User: The target is a DUF2188 domain-containing protein from Alphaproteobacteria.

Target sequence: MPRFEIIYSDEPTSRALSSDSVVARNRIDAADKAMAGLKYAQLQNGAKCYRVIDGHGMVVTRGPKDAARVDT

Starting nanobody, numbered sequentially along the chain: QVQLQESGGGLVQAGGSLRLSCAASAALSNFETVGWYRQAPGKERAAAAAAVGDNFTIAADSVKGRFTISRDNAKNTVYLQMNSLKPEDTAVYYCAAQDRYDYDTVYWGQGTQVTVSS

Folding the sequences together gives this model.
């Protein structure tokens, strides 16, 4: 199963406050794990958002879905 | 359309160093990820090192401790410092940048050849 990196932050694209490495079946499974891990990150450093990063360093998912959007 | 221009490749002896540059036609703040990807003959293209957001980096295990990614925002340029080069680092190196706002959009450079002789 592929490995994903998860970064937790205050805002959807802001600097990482903490990170985690997870093994997941796909990006959807990784997002579920990121949502669970966000609870711990929020308690530890106040993070509100996550980004799921694949093995190429590319962001493949952001959340939670209702987090502040980055519009341009 | 964003353009990425790589430079700094070449021929170097094992143990040597090179610095690759990737000049972007737009400010680096437009990108979520900027990274270096390499393809050796007969192999699939794979990530060497990438910078995600402002302060997170990913590197392949085979290059950890030897390759360092950095940026110069004033020049819209990302660098890959490659130290202690080995023959197995021989590949075409590509710069790629992921759009910060549309993460499905990825821009690619043309590639620069790095050849490490024994």
């Amino acid at each position: 199963m592929p490995r994903f990196e998860i970064i937790y932050s205050d805002e959807p694209t802001s600097r990482a406050l903490s990170s985690d490495s997870v093994v997941a079946r796909n990006r959807i499974d990784a997002a579920d794990k990121a949502m669970a891990g966000l609870k711990y990150a929020q308690l530890q450093n106040g993070a509100k958002c996550y980004r799921v990063i694949d093995g190429h360093g590319m962001v493949v998912t952001r959340g939670p879905k209702d987090a502040a959007r980055v519009d341009t | 359309q964003v353009q990425l221009q790589e430079s700094g490749g070449g021929l170097v002896q094992a143990g040597g160093s090179l610095r690759l540059s990737c000049a972007a036609s737009a400010a680096l703040s437009n990108f979520e990820t900027v990274g270096w990807y390499r393809q050796a003959p007969g192999k699939e293209r794979a990530a060497a090192a990438a910078a995600v957001g402002d302060n997170f980096t990913i590197a392949a295990d085979s290059v950890k401790g030897r390759f360092t990614i950095s940026r110069d925002n004033a020049k819209n340029t990302v660098y890959l410092q490659m130290n202690s080069l080995k023959p197995e680092d021989t590949a075409v190196y590509y710069c790629a940048a992921q759009d910060r706002y549309d993460y499905d959009t990825v821009y690619w450079g043309q590639g620069t050849q790095v050849t490490v002789s024994s």

Every structure and binding verdict here comes from computation, not measurement.

Are N55→R and A96→S likely to strengthen binding? In CDR2, N55 touches target R15 and A16, hydrogen-bonding to the A16 backbone, while A96 in CDR3 grazes target M58.

Expert: No, they probably weaken it greatly. S96 still grazes target M58, but R55 loses the hydrogen bond and brings a positive charge near target R15. That repulsion is a plausible cause, though the mutations are not tested separately.

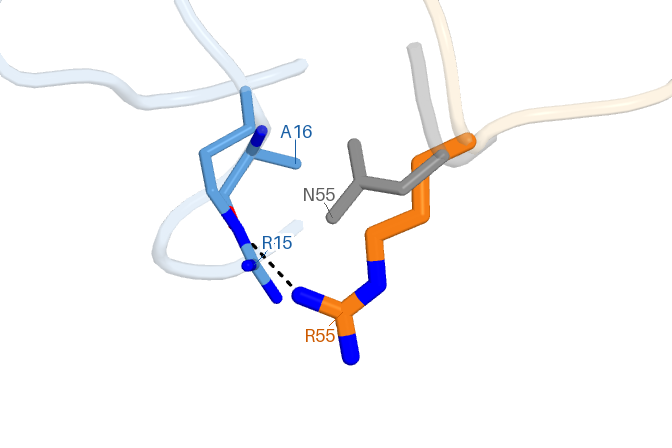
N55→R beside target R15 and A16, with the old side chain gray, the new one orange and target residues blue. In every panel, a dashed line is a polar contact in that particular model; the discussion ignores those that don't recur across predictions.

User: Does the binder attach better after E32→T? This CDR1 glutamate forms a salt bridge with target R51 and touches target V59.

Expert: No, it is predicted to attach less well. T32 keeps the V59 contact, but a short, neutral side chain cannot replace the salt bridge. Binder R100 also ends up near target R51, so the lost negative charge probably matters.

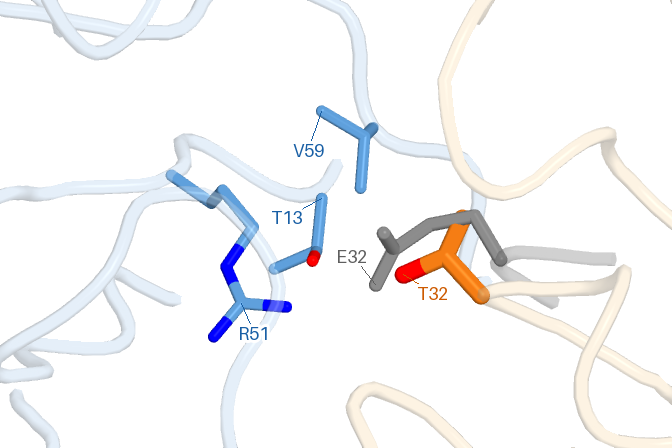
E32→T with target T13, R51 and V59.

User: How do N30→R and D54→E together compare with the start? N30 in CDR1 has no lasting target contact, and binder D54 in CDR2 rests against target R15.

Expert: This design probably outperforms it and becomes the current lead. R30 makes no lasting contact either, and E54 still rests against target R15. The longer acid may reach that arginine more comfortably, but the contacts show no clear cause.

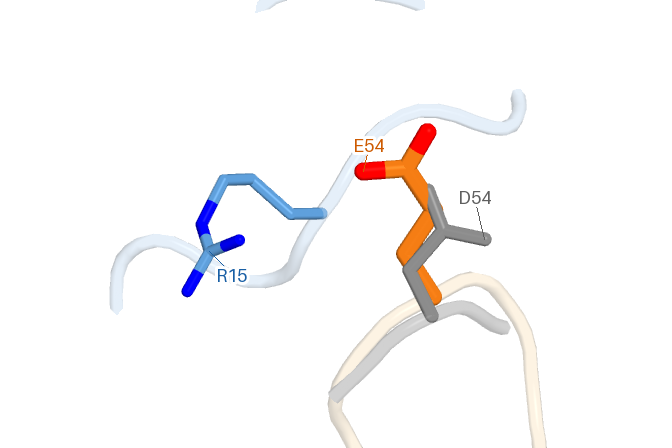
D54→E next to target R15.

User: What happens to binding with Q98→A and Y103→E, both in CDR3? Q98 touches target M58 and V59 and hydrogen-bonds to the V59 backbone. Y103 touches target V59 and R62, hydrogen-bonding to the arginine.

Expert: Predicted binding gets much weaker. A98 only brushes target M58, and E103 only brushes target R62. Both hydrogen bonds and the packing around V59 are gone, which probably explains the drop.

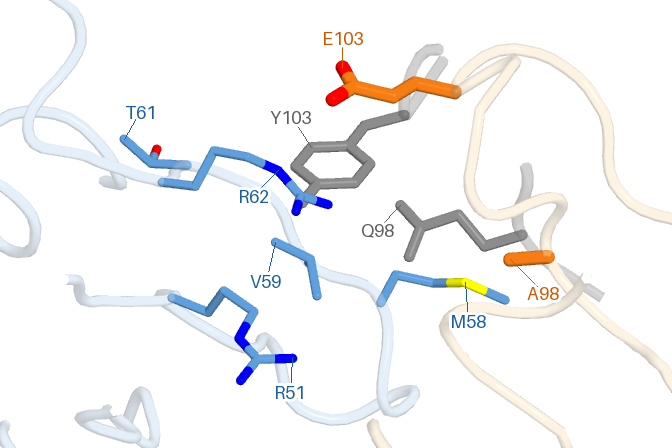
Q98→A and Y103→E near target M58, V59 and R62.

User: How does F56→L affect the favourability of binding? This CDR2 ring lies against target E5, I7, S19 and I53.

Expert: It goes down in the prediction. L56 keeps only the I7 contact. Leucine is hydrophobic too, but apparently lacks the breadth to cover this patch of the target's strands.

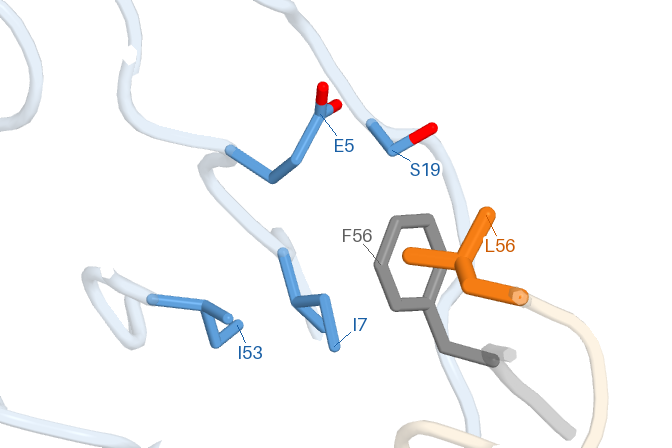
F56→L with target E5, I7, S19 and I53.

User: Would F56→H, replacing the same ring on that patch, disrupt binding?

Expert: Yes, binding is predicted to suffer. H56 also reaches only target I7. A smaller, more polar ring seems a poor partner for the target's isoleucines, so aromatic character alone is not enough.

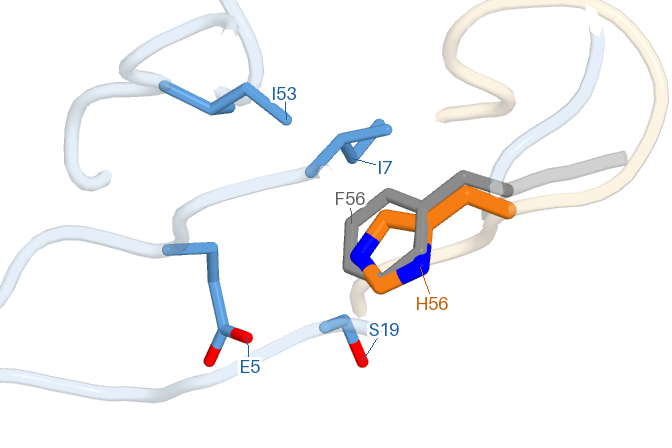
F56→H with target E5, I7, S19 and I53.

User: Are G53→Q and Y103→N likely to strengthen binding? G53 in CDR2 skims target R51, and Y103 touches target V59 and R62, with a hydrogen bond to R62.

Expert: No, they probably weaken it. Q53 gains a hydrogen bond to the target T13 backbone, and N103 retains the V59 contact and the R62 bond. The ring's packing against R62 is lost, however, and replacing glycine may strain CDR2. Either could be responsible.

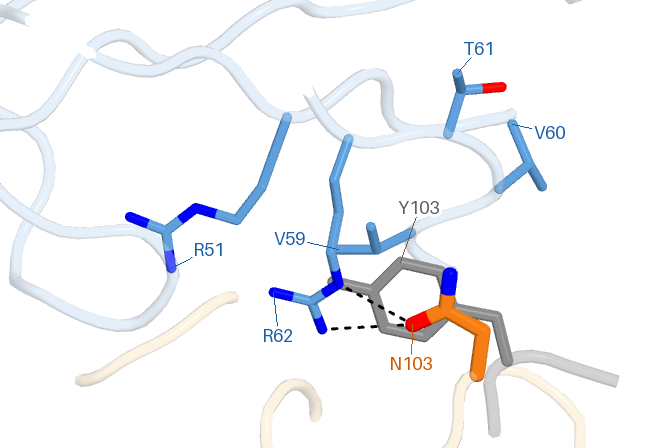
Y103→N near target V59 and R62.

User: Does the binder attach better after N55→Y and V106→F? N55 touches target R15 and bonds to the A16 backbone, while V106 in CDR3 sits against target M58.

Expert: No, it is predicted to attach far less well. F106 still meets target M58, and Y55 touches R15 but loses A16. As with arginine, a bulky residue at 55 gives up the backbone bond, a likely cost, although F106 may contribute.

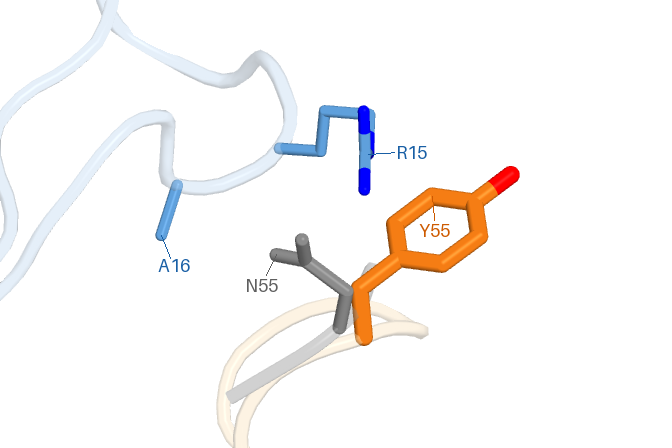
N55→Y beside target R15 and A16.

User: How does R100→E compare with the current lead? This CDR3 arginine touches and hydrogen-bonds to target T13.

Expert: It probably matches the current lead, which stays unchanged. E100 makes the same kinds of contact with T13. Since reversing the charge makes little difference, this position seems not to depend on it.

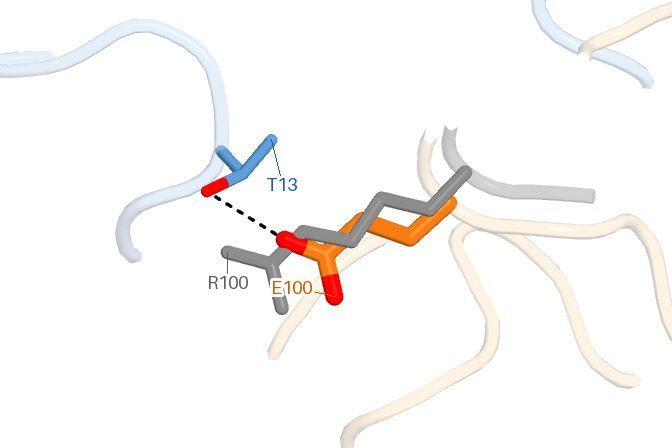
R100→E next to target T13.

User: What happens with I58→S and Y103→E? Binder I58 in CDR2 lies against target H56 and G57, and Y103 against target V59 and R62.

Expert: Binding is expected to get weaker. S58 has no lasting target contact, and E103 forms a salt bridge with target R62 but leaves V59. The new charge pair apparently cannot make up for the packing lost across both positions.

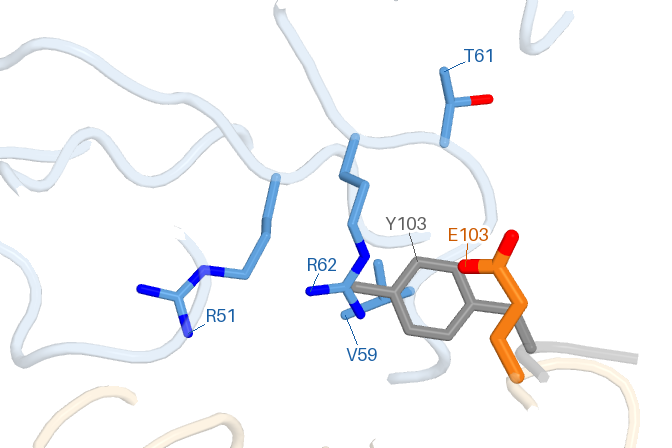
Y103→E near target V59 and R62.

User: How do I58→M and R100→L affect the favourability of binding? Binder I58 touches target H56 and G57, and R100 hydrogen-bonds to target T13.

Expert: Predicted favourability goes up, and this design becomes the current lead. Binder M58 keeps target G57 and trades H56 for E5. L100 rests against target T13, with its backbone hydrogen-bonded to target R62. Methionine's flexible reach and leucine's nonpolar surface may both help, but their shares are unknown.

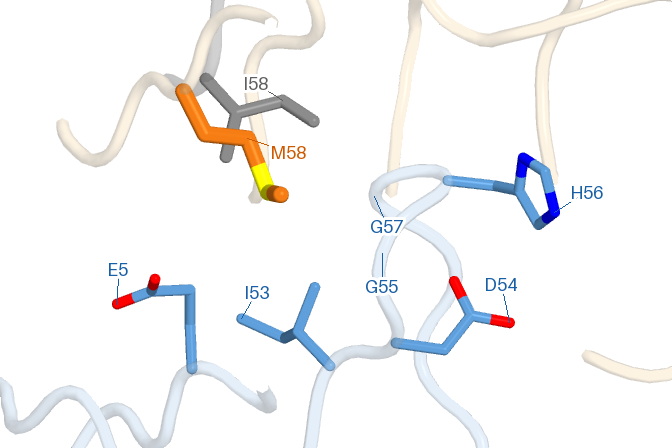
I58→M with target E5, H56 and G57.

User: Would Y101→R disrupt binding? This CDR3 tyrosine leans on T72, at the end of the target chain.

Expert: No, it is predicted to enhance binding, giving a new current lead. R101 only brushes target V70, D71 and T72. Binder Y103 regains its hydrogen bond to target R62, while L100 loses its own. Attraction to the acidic D71 is conceivable, but such light contacts do not establish a reason.

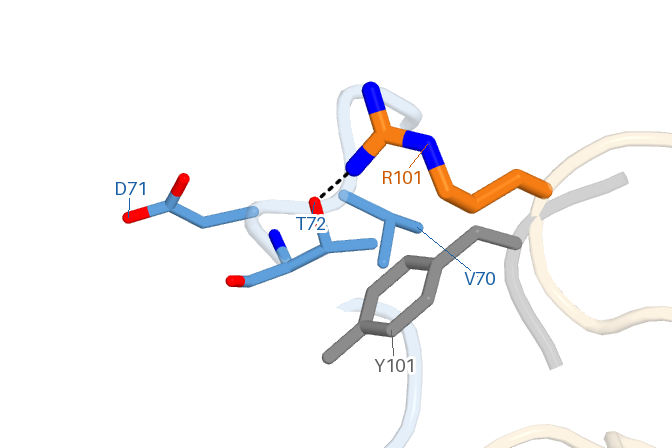
Y101→R near target V70, D71 and T72.

User: Are N55→D and L100→R likely to strengthen binding? N55 touches target R15 and bonds to the A16 backbone, and L100 touches target T13.

Expert: No, they probably weaken it. R100 still touches T13, and D55 keeps the backbone bond and adds a salt bridge to R15. However, binder E54 loses the salt bridge it makes with R15 in the current lead. The neighbouring acids may compete for one arginine, and giving up leucine may also cost something.

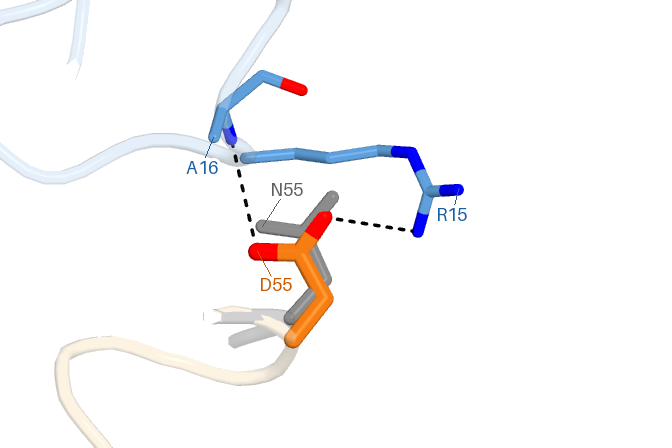
N55→D beside target R15 and A16.

User: Does the binder attach better after G53→D and L100→Y? G53 skims target R51, and L100 rests against target T13.

Expert: No, it is predicted to attach much less well. D53 gains a salt bridge with target R51, and the Y100 backbone bonds to target R62. But Y100 leaves T13, binder N55 loses packing against target A16, and binder Y103 loses its R62 bond. These larger residues may unsettle both loops.

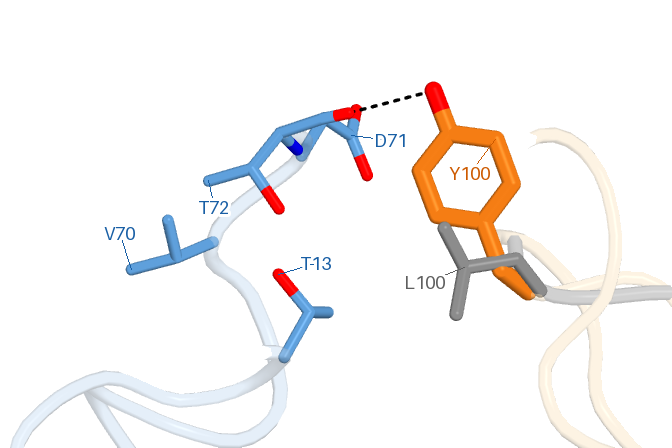
L100→Y with target T13, V70, D71 and T72.

User: How does V52→L compare with the current lead? This CDR2 valine touches target I53.

Expert: It probably underperforms the current lead. L52 reaches target I7 and R51 as well as I53, yet binder E54 loses target R15 and binder M58 loses target G55. The extra bulk may shift CDR2, costing more than it adds.

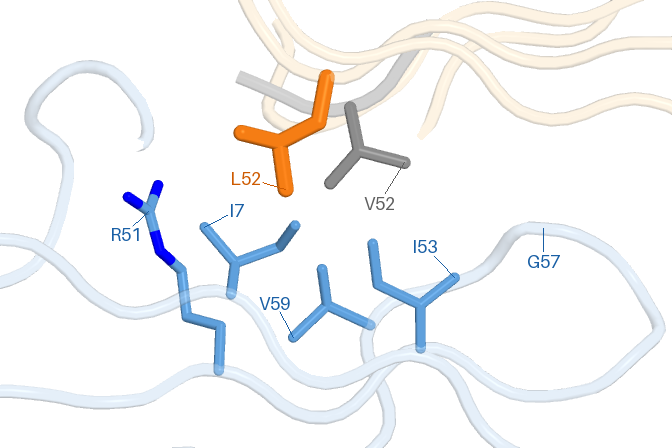
V52→L with target I7, R51 and I53.

User: What happens with F56→M? The ring still covers target E5, I7, S19 and I53.

Expert: Modelled binding gets much weaker. M56 keeps E5 and I7 but misses S19 and I53, and neighbouring binder N55 loses packing against target A16. Like leucine and histidine, methionine seems unable to stand in for a broad, flat, nonpolar ring.

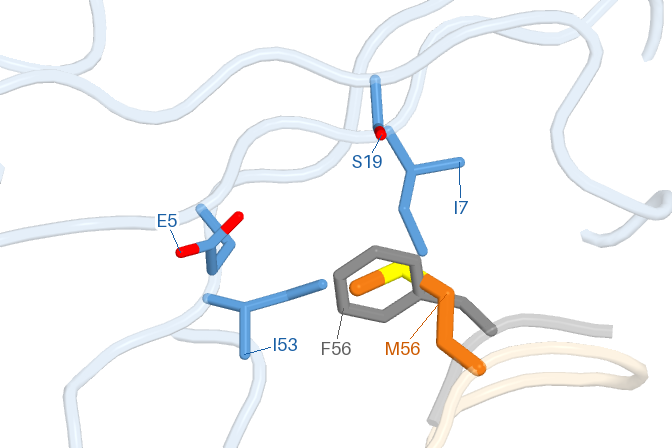
F56→M with target E5, I7, S19 and I53.

User: How do Q98→K and R101→K affect the favourability of binding? Q98 touches target M58 and bonds to the V59 backbone, while R101 brushes target V70, D71 and T72.

Expert: It is predicted to fall sharply. K98 keeps target M58 but loses V59, and K101 has no lasting contact. The salt bridge from binder E32 to target R51 also disappears. As in the design with A98, losing glutamine's backbone bond is a likely factor, though K101 may share the blame.

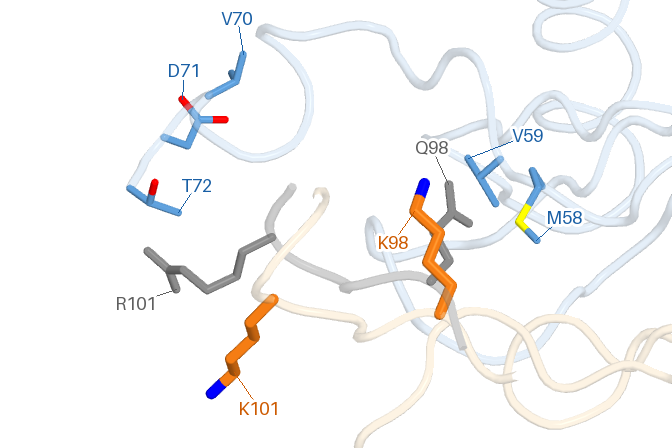
Q98→K and R101→K with target M58, V59, V70, D71 and T72.

User: Would T33→V and A50→Q disrupt binding? T33 in CDR1 touches target G57 and M58 and hydrogen-bonds to the G57 backbone. A50 in CDR2 grazes target H56 and G57.

Expert: Yes, predicted binding is severely disrupted. V33 keeps target M58 but has no hydroxyl to make the hydrogen bond, while Q50 now lies against G57. The lost bond, crowding of this target loop, or both could explain it.

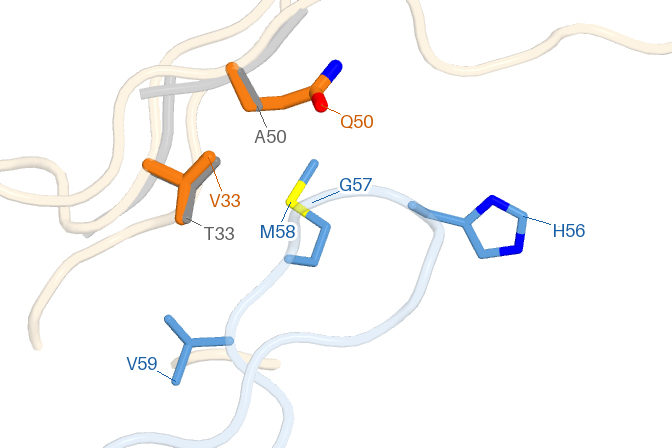
T33→V and A50→Q with target H56, G57 and M58.

User: Which design is best overall, and what does this target want from a binder?

Expert: The best design carries N30→R, D54→E, I58→M, R100→L and Y101→R. It is predicted to bind far better than the start, with a confidently modelled interface.

Final sequence: QVQLQESGGGLVQAGGSLRLSCAASAALSRFETVGWYRQAPGKERAAAAAAVGENFTMAADSVKGRFTISRDNAKNTVYLQMNSLKPEDTAVYYCAAQDLRDYDTVYWGQGTQVTVSS

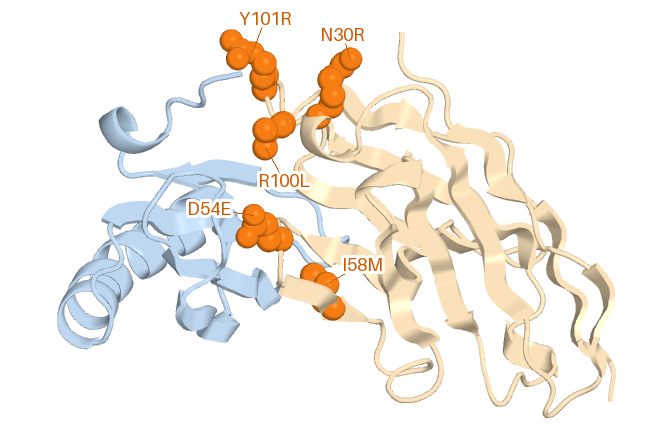
The whole final complex, with the target pale blue, the binder pale orange and side chains that differ from the start as orange spheres.

The predictions favor a binder that grips the target's H56 to V59 stretch through backbone hydrogen bonds, from T33 to target G57, Q98 to target V59 and framework Y37 to target H56. Binder Y37 and V106 also enclose target M58, though Y37 is never varied.

On the target's strands, they favor phenylalanine at binder 56 and a compact valine at 52. The target's arginines suit well-placed partners, with binder E32 pairing with R51 and R62, E54 with R15, and Y103 lying against R62. Beside E54, the small, neutral N55 bonds to the target A16 backbone. Binder M58, L100 and R101 are favored too, but only R101 has its gain shown alone.

The predictions argue against replacing F56 with smaller or more flexible residues, removing the acid at 32, or enlarging 52. On evidence from paired mutations, they also discourage bulk or charge at 55, replacing G53 or Y103, and giving up the backbone bonds. A new salt bridge is not enough when existing packing or charge pairs are lost along with it.